A site that mixes exposed hydrophobic side chains with charged ones poses a chemical problem: a binder must cover the nonpolar surface without stranding the polar groups around it. Here that site belongs to a KTSC domain-containing protein from Flavobacteriaceae, and the binder is an antibody Fv. All structures and outcomes below are model predictions, not experimental results.

Target sequence: MEKYSNKRGNSPITYFQIENNRIIVQFKEGKSYTYSHLKAGRHHVEQMKTLARTGSGLCAYITQNVRFKYD

Starting Fv: VH: QVQLVQSGAEVKKPGSSVKVSCKVSGGFFSFYILNWVRQAPGQGLEWMGRIIPFDDNTNYAQKFQGRVTITADESTSTAYMELSSLRSEDTAVYYCAREQIPGFREIWGQGTMVTVSS VL: DIQMTQSPSSLSASVGDRVTITCQASQDIESDLNWYQHKPGKAPNLLISDATTLQTGVPSRFSGSGSGTHFTFTISSLQPEDIATYYCQHYDMGTSWTFGQGTKLEIK

Here is the predicted structure of the unmutated complex.
Amino acid sequence: MEKYSNKRGNSPITYFQIENNRIIVQFKEGKSYTYSHLKAGRHHVEQMKTLARTGSGLCAYITQNVRFKYD
Amino acid sequence: QVQLVQSGAEVKKPGSSVKVSCKVSGGFFSFYILNWVRQAPGQGLEWMGRIIPFDDNTNYAQKFQGRVTITADESTSTAYMELSSLRSEDTAVYYCAREQIPGFREIWGQGTMVTVSS
Amino acid sequence: DIQMTQSPSSLSASVGDRVTITCQASQDIESDLNWYQHKPGKAPNLLISDATTLQTGVPSRFSGSGSGTHFTFTISSLQPEDIATYYCQHYDMGTSWTFGQGTKLEIK
Repeated sequence: MEKYSNKRGNSPITYFQIENNRIIVQFKEGKSYTYSHLKAGRHHVEQMKTLARTGSGLCAYITQNVRFKYD
Repeated sequence: QVQLVQSGAEVKKPGSSVKVSCKVSGGFFSFYILNWVRQAPGQGLEWMGRIIPFDDNTNYAQKFQGRVTITADESTSTAYMELSSLRSEDTAVYYCAREQIPGFREIWGQGTMVTVSS
Repeated sequence: DIQMTQSPSSLSASVGDRVTITCQASQDIESDLNWYQHKPGKAPNLLISDATTLQTGVPSRFSGSGSGTHFTFTISSLQPEDIATYYCQHYDMGTSWTFGQGTKLEIK
């Protein structure tokens, strides 16, 4: 997994892993959540990959668009 | 442990406004979804609105549109719900609640009794 | 606007009974439905999320089922501490909540 830059310094996201059809996101409590093209939708997963690499806005995006759409 | 602590009970006159605070302990306040729910005596739970403090993203129930304002202060980790033009039917217990999302379980404040009487 | 209709509005049962409460959504909400327990003088307590997911620390006698427009909440063996009002609640992903009218549960 890659470390989330957390550029704002206030995100609960710690690590992520990008794969072709999904993204895995780890939070501070230690749990990881998988967002797949199938479950969360391709456009959301691809946007999440961009935000993960940027290091800002990923948690807000998850909360607003894919809150429970993990595998 | 995270807690939501609300301001104390209030007695108001019809036509006035009330502003209830909800202070959140712990970090990550900006990413919470904070909902406001009320219960009038003998009635069910009624959703009023919610805020996501990260970008001050609000949404209000149609019934309260125009009378409710929900705000957040990130520097104090406090959300506020203001209800204007109060009527006797606005007498209720008002709750704030952090919505369950990945990384954060659902937590409710203790409730704030607001009494509207002449 | 989605409306949530619970049935029955009140219910009286004995300790050990199986209790069933239903909730109808005015349109298809998939599984975006929660069940709450609300006791006088306390904040509402989330028991079941996403129609079926039992919350941590909630006794296994509580369960939920259904999808689409018809949902069921069950207490397999009623206990004295289960006296409460129970609510179904629809959540619209990141947007809003809608509660059912509630079901008041009493012990005979």

The prefixes H: and L: mark the heavy and light chains, each numbered sequentially, and target residues carry no prefix. Initially, H:Phe28 and H:Phe31 lie against the target's Asn10–Pro12 loop, H:Phe54 touches helical Ala60, and CDR-H3 reaches Phe27, Tyr33 and Arg67. Each mutant is built on and compared with the baseline, the best design so far.

The first mutant combines H:Phe31Trp, H:Asp55Glu and L:Asp50Trp; think of it as a predicted downgrade to binding. In the baseline, H:Phe31 lies between the Pro12 loop and Cys59/Ala60, H:Asp55 hydrogen-bonds to Gln64, and L:Asp50 grazes Phe68. The mutant has no reliable pose. All three side chains grow, so crowding is plausible but unconfirmed.

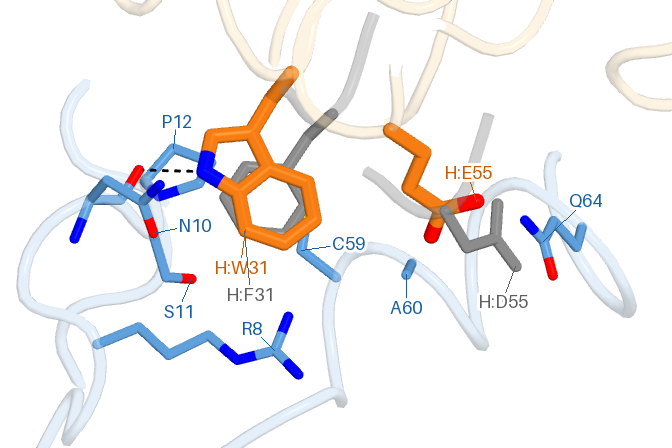
H:Phe31Trp and H:Asp55Glu near Pro12, Ala60 and Gln64, with old side chains gray, new ones orange and target residues blue. In every panel, a dashed line is a polar contact in that particular model; the text counts only contacts that most of the models share.

Predicted binding after H:Pro102Leu, H:Phe104Arg and L:Met93Gln is far better than the baseline's. In CDR-H3, H:Leu102 keeps proline's contacts with Phe27, Tyr33 and Arg67 and adds a backbone hydrogen bond to Tyr70, perhaps because the loop is freed from the proline ring. H:Arg104 meets Phe68, where phenylalanine met Pro12. In CDR-L3, L:Gln93 replaces methionine's purely packing role with one that includes hydrogen bonds to Arg67. The pose also shifts, bringing H:Phe54 onto Asn10 and H:Phe28 off the Pro12 loop, so credit cannot be divided. All three edits are carried forward.

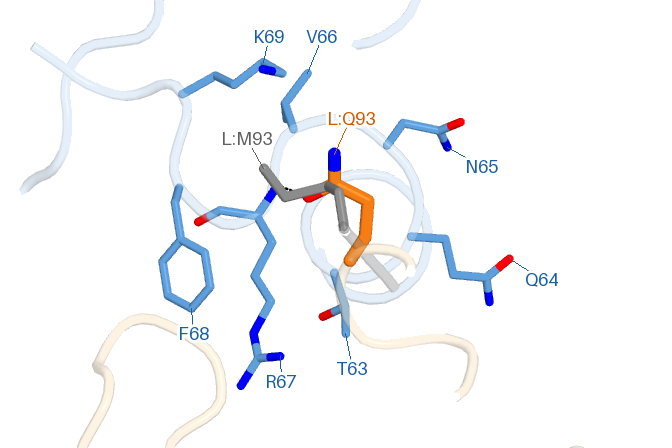
L:Met93Gln beside Gln64, Asn65, Val66 and Arg67.

Following H:Leu102Val and L:Gly94Ala, modelled binding is reduced. The shorter valine still touches the strand residues Phe27 and Tyr33 but loses Arg67 and the bond to Tyr70, suggesting too little reach. L:Ala94 lacks glycine's backbone hydrogen bond to Thr63, and H:Ile52 and H:Ile101 also leave that residue.

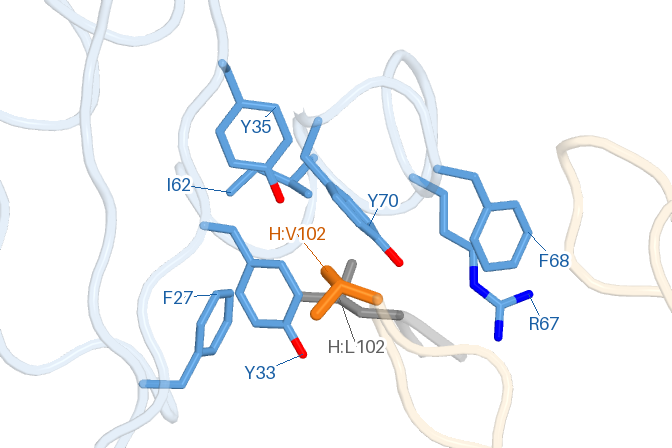
H:Leu102Val among Phe27, Tyr33, Arg67 and Tyr70.

Think of H:Phe31His, H:Phe54Met and H:Arg104Lys as a large downgrade to predicted binding. The baseline phenylalanines both cover Pro12, with H:Phe31 extending to Phe27 and H:Phe54 to Cys59, while H:Arg104 rests on Phe68. No dependable pose emerges for the mutant. A polar ring and a flexible thioether may cover this nonpolar patch poorly, although no contacts are available to show it.

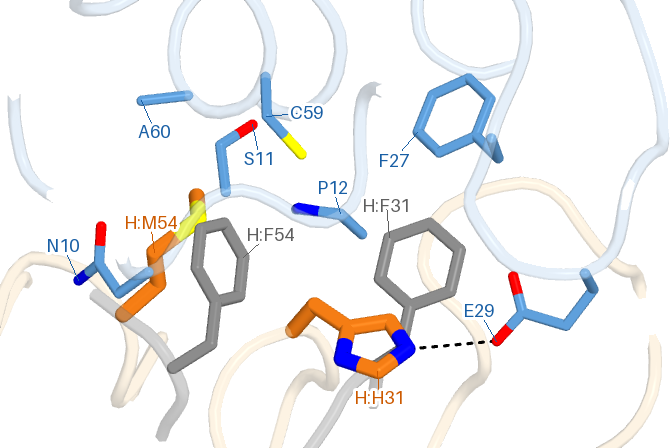
H:Phe54Met and H:Phe31His around Asn10, Pro12, Phe27 and Cys59.

Computed binding after H:Phe31Ala and L:Thr95Gly falls far below the baseline's. Alanine only brushes Pro12 and Glu29, where phenylalanine sat against Pro12 and Phe27. L:Thr95 had just a marginal contact with Gln64, and glycine has no persistent one. Lost nonpolar coverage in CDR-H1 is the likelier cause, though glycine could also loosen CDR-L3.

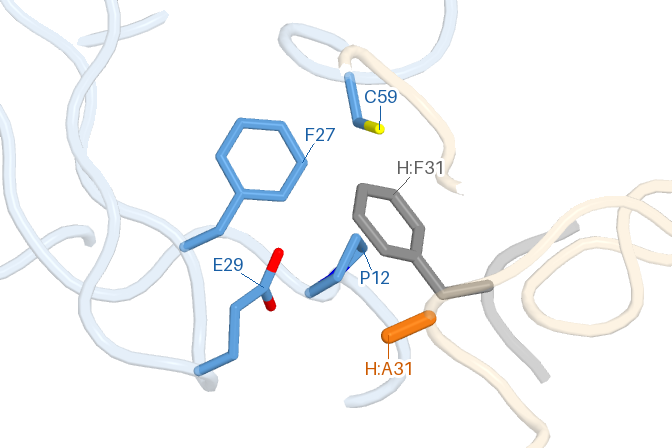
H:Phe31Ala facing Pro12, Phe27 and Glu29.

Following H:Leu102Gln and H:Gly103Tyr, binding is predicted to weaken. Glutamine keeps Phe27, Tyr33 and the Tyr70 bond and hydrogen-bonds to Tyr35, but gives up Arg67. Tyrosine, like the glycine before it, only skims the target, and a salt bridge between L:Glu30 and Lys69 disappears. The new hydrogen bond may not repay the cost of placing an amide among aromatic rings.

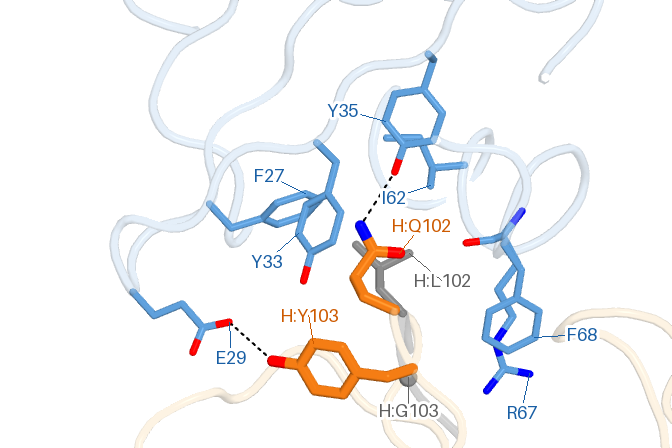
H:Leu102Gln and H:Gly103Tyr near Phe27, Tyr33, Tyr35 and Phe68.

Think of H:Phe31Leu, H:Gly103Arg and L:Gly94Leu as an expected upgrade to binding. H:Leu31 retains Pro12 and Phe27 and adds Glu29. Nearby, H:Phe28 settles on Lys28 and Glu29, and H:Ser30 hydrogen-bonds to Lys28, so a better-seated CDR-H1 may be responsible. The other contacts do not explain the gain: H:Arg103 approaches the like-charged Lys31, and L:Leu94 forfeits the Thr63 backbone bond, which is apparently dispensable. This mutant becomes the baseline.

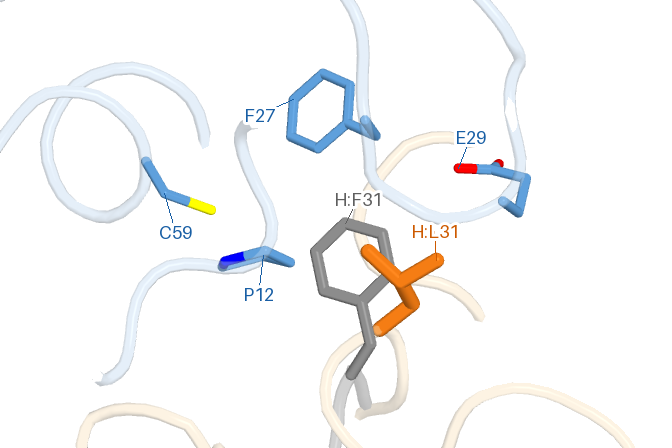
H:Phe31Leu beside Pro12, Phe27 and Glu29.

Binding after H:Leu31Val and H:Phe54Leu is modelled as far worse than the baseline's. Valine reaches Pro12 but no longer Phe27 or Glu29. In CDR-H2, leucine touches Asn10 and Pro12 but loses phenylalanine's backbone bond to Asn10 and its contacts with Cys59 and Ala60. Both replacements are hydrophobic, which suggests that reach and shape matter too.

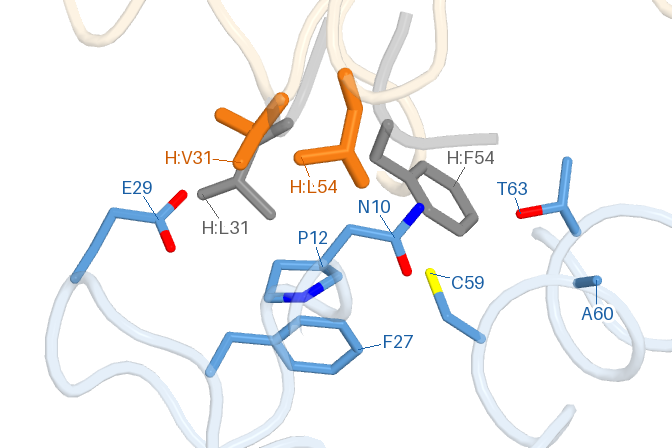
H:Phe54Leu and H:Leu31Val around Asn10, Pro12, Phe27 and Ala60.

Following H:Leu31Phe, H:Asp55Tyr and H:Leu102Met, computed binding declines. H:Phe31 swaps Glu29 for Cys59. H:Tyr55 trades a salt bridge with Arg8 for packing and hydrogen bonds along the helix at Cys59, Ala60 and Thr63, and H:Met102 adds packing against Ile62 and Tyr70. These gains do not account for the decline, which might instead reflect the lost salt bridge or the withdrawal of H:Phe28 and H:Ser30 from Lys28.

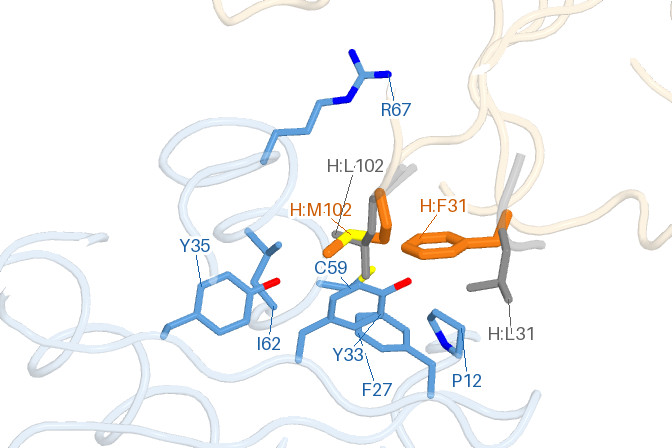
H:Leu102Met and H:Leu31Phe near Pro12, Phe27, Tyr33 and Ile62.

Think of H:Ser30Thr, H:Leu31Gly and H:Phe54Arg as a major predicted setback for binding. Threonine drops serine's bond to Lys28, glycine abandons Pro12, Phe27 and Glu29, and arginine touches only Asn10, leaving Pro12, Cys59 and Ala60. H:Phe28 also detaches from Lys28 and Glu29. Uncovering the nonpolar patch from both sides probably dominates.

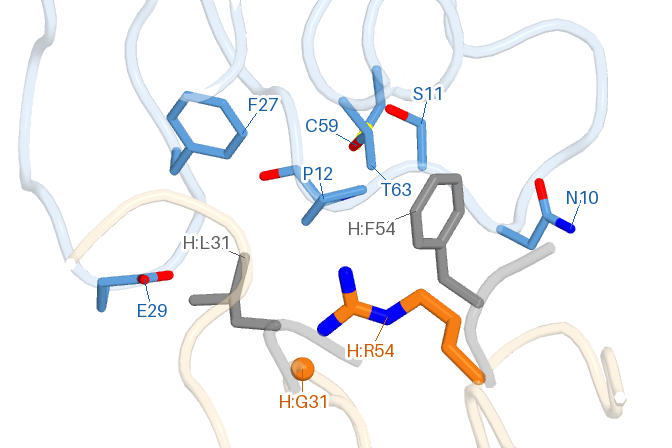
H:Phe54Arg and H:Leu31Gly around Asn10, Pro12, Phe27 and Cys59.

Expected binding after H:Phe28Ile and H:Ile101Leu is better than the baseline's. H:Ile28 lies on Lys28 and Glu29 as phenylalanine did, so an aromatic ring seems unnecessary there. H:Leu101 keeps the backbone bond to Arg67 but leaves Thr63, while H:Leu102 regains Arg67 and H:Ser30 loses its Lys28 bond. A subtly better fit of CDR-H3 is possible, but the contacts give no clear reason. Both edits are retained.

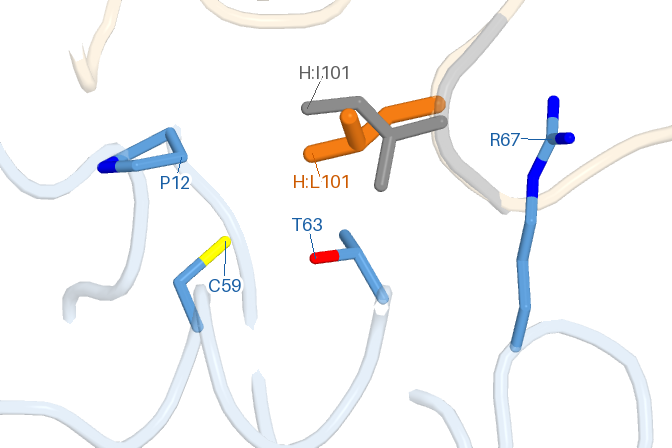
H:Ile101Leu near Pro12, Cys59, Thr63 and Arg67.

Following H:Gln100Gly and L:Asp32Tyr, predicted binding is essentially unaltered. H:Gln100 bonds to Arg67 through its backbone, which glycine does equally, and neither residue at L:32 in CDR-L1 makes lasting contact with the target. These side chains appear to contribute little, and the baseline stands.

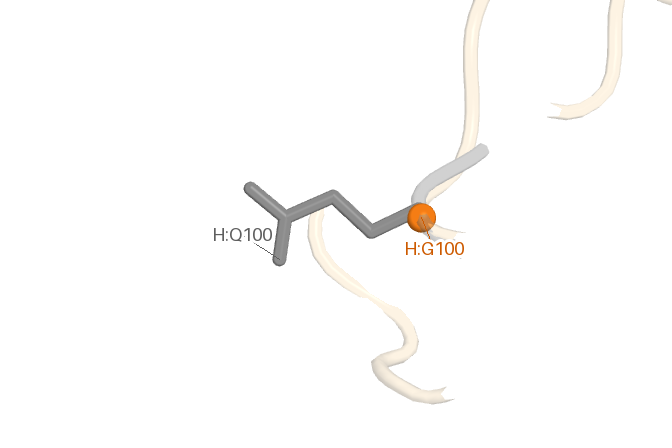
H:Gln100Gly, with no target residue close enough to be drawn.

Think of H:Phe54Ser and H:Glu99Ser as a steep downgrade to modelled binding. H:Ser54 preserves the Asn10 backbone bond and touches Pro12, but falls short of Cys59 and Ala60. H:Ser99 merely grazes Arg67, with which glutamate formed a salt bridge. Either the lost nonpolar cover or the lost charge pairing could be costly, and the two are not separated.

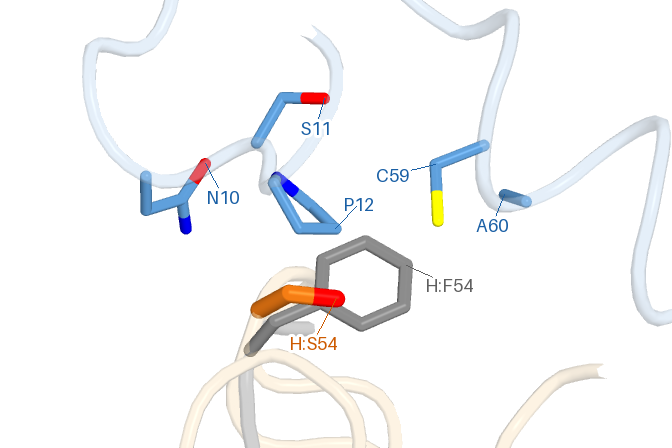
H:Phe54Ser beside Asn10, Pro12, Cys59 and Ala60.

Binding after H:Ile28Tyr, H:Asp55Leu and H:Gln100Pro is predicted to be worse than the baseline's. Tyrosine keeps Lys28 and Glu29, leucine rests on Ala60 where aspartate now only brushes Asn10 and Ala60, and proline retains the backbone bond to Arg67. The contacts leave the decline unexplained; proline could strain CDR-H3, or the aspartate's charge could matter.

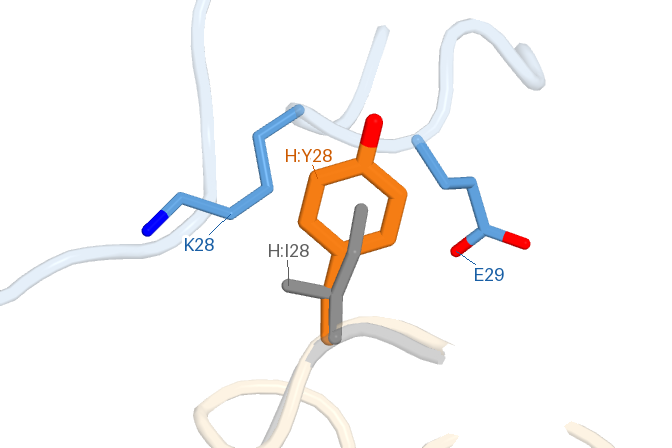
H:Ile28Tyr against Lys28 and Glu29.

Following H:Leu31His and H:Arg103Asn, expected binding is sharply reduced. Histidine keeps Pro12 but exchanges Phe27 and Glu29 for Lys28. Asparagine removes the like-charge approach to Lys31, yet also loses arginine's packing on Tyr33 and only skirts Arg67, Phe68 and Tyr70. Any electrostatic relief is apparently outweighed by poorer coverage of the two aromatic residues.

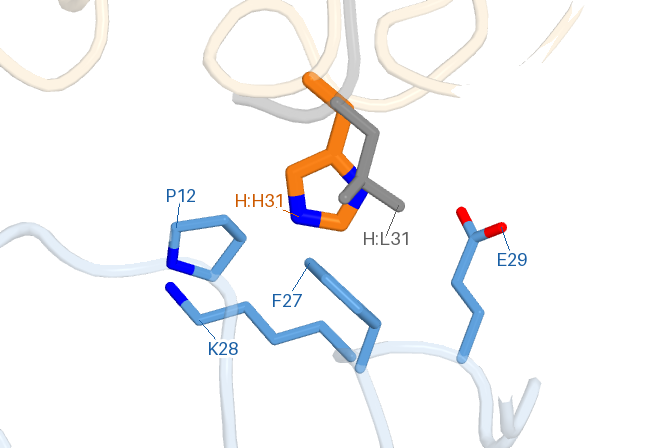
H:Leu31His near Pro12, Phe27, Lys28 and Glu29.

The best design overall is the baseline established by H:Phe28Ile and H:Ile101Leu. It also carries H:Phe31Leu, H:Pro102Leu, H:Gly103Arg, H:Phe104Arg, L:Met93Gln and L:Gly94Leu. Its predicted binding is far better than that of the starting Fv, and its interface is modelled with confidence.

Final Fv: VH: QVQLVQSGAEVKKPGSSVKVSCKVSGGIFSLYILNWVRQAPGQGLEWMGRIIPFDDNTNYAQKFQGRVTITADESTSTAYMELSSLRSEDTAVYYCAREQLLRRREIWGQGTMVTVSS VL: DIQMTQSPSSLSASVGDRVTITCQASQDIESDLNWYQHKPGKAPNLLISDATTLQTGVPSRFSGSGSGTHFTFTISSLQPEDIATYYCQHYDQLTSWTFGQGTKLEIK

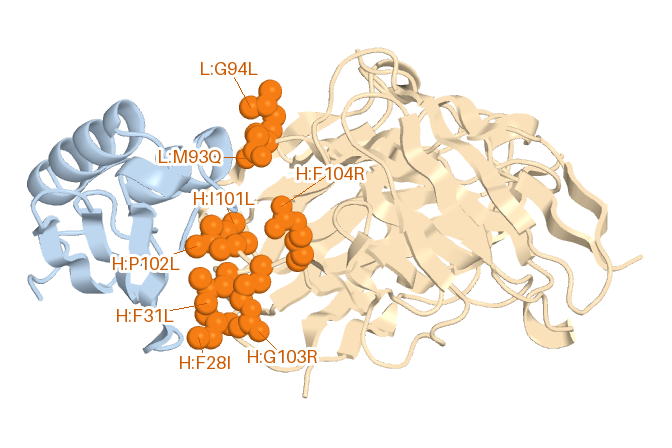
The whole final complex, with the target pale blue, the binder pale orange and side chains that differ from the start as orange spheres.

Because edits always come in groups, the preferences of individual positions remain inferences. The predictions favor hydrophobic cover of Pro12, Phe27, Cys59 and Ala60, supplied by leucine at H:31 and phenylalanine at H:54. Every mutant that replaces H:Phe54, or puts a smaller or polar residue in place of the leucine or phenylalanine at H:31, is computed to bind far worse. At H:102 they favor leucine, which lies against Phe27, Tyr33, Ile62 and Arg67 while its backbone bonds to Tyr70. Mutants with valine, glutamine or methionine there all fare less well.

Around this core, the predictions favor an acidic H:Glu99 paired with Arg67, and backbone bonds to that same arginine from H:100 and H:Leu101. Isoleucine suffices at H:28 to cover Lys28 and Glu29. The long side chains of H:Arg103 and H:Arg104 lie against Tyr33 and Phe68, with L:Tyr91 also on Phe68 and L:Thr95 on Arg67, whereas H:100 tolerates glycine and L:32 tyrosine. The changes to avoid are those that shrink the hydrophobic anchors, make them polar, or trade established packing and salt bridges for extra hydrogen bonds.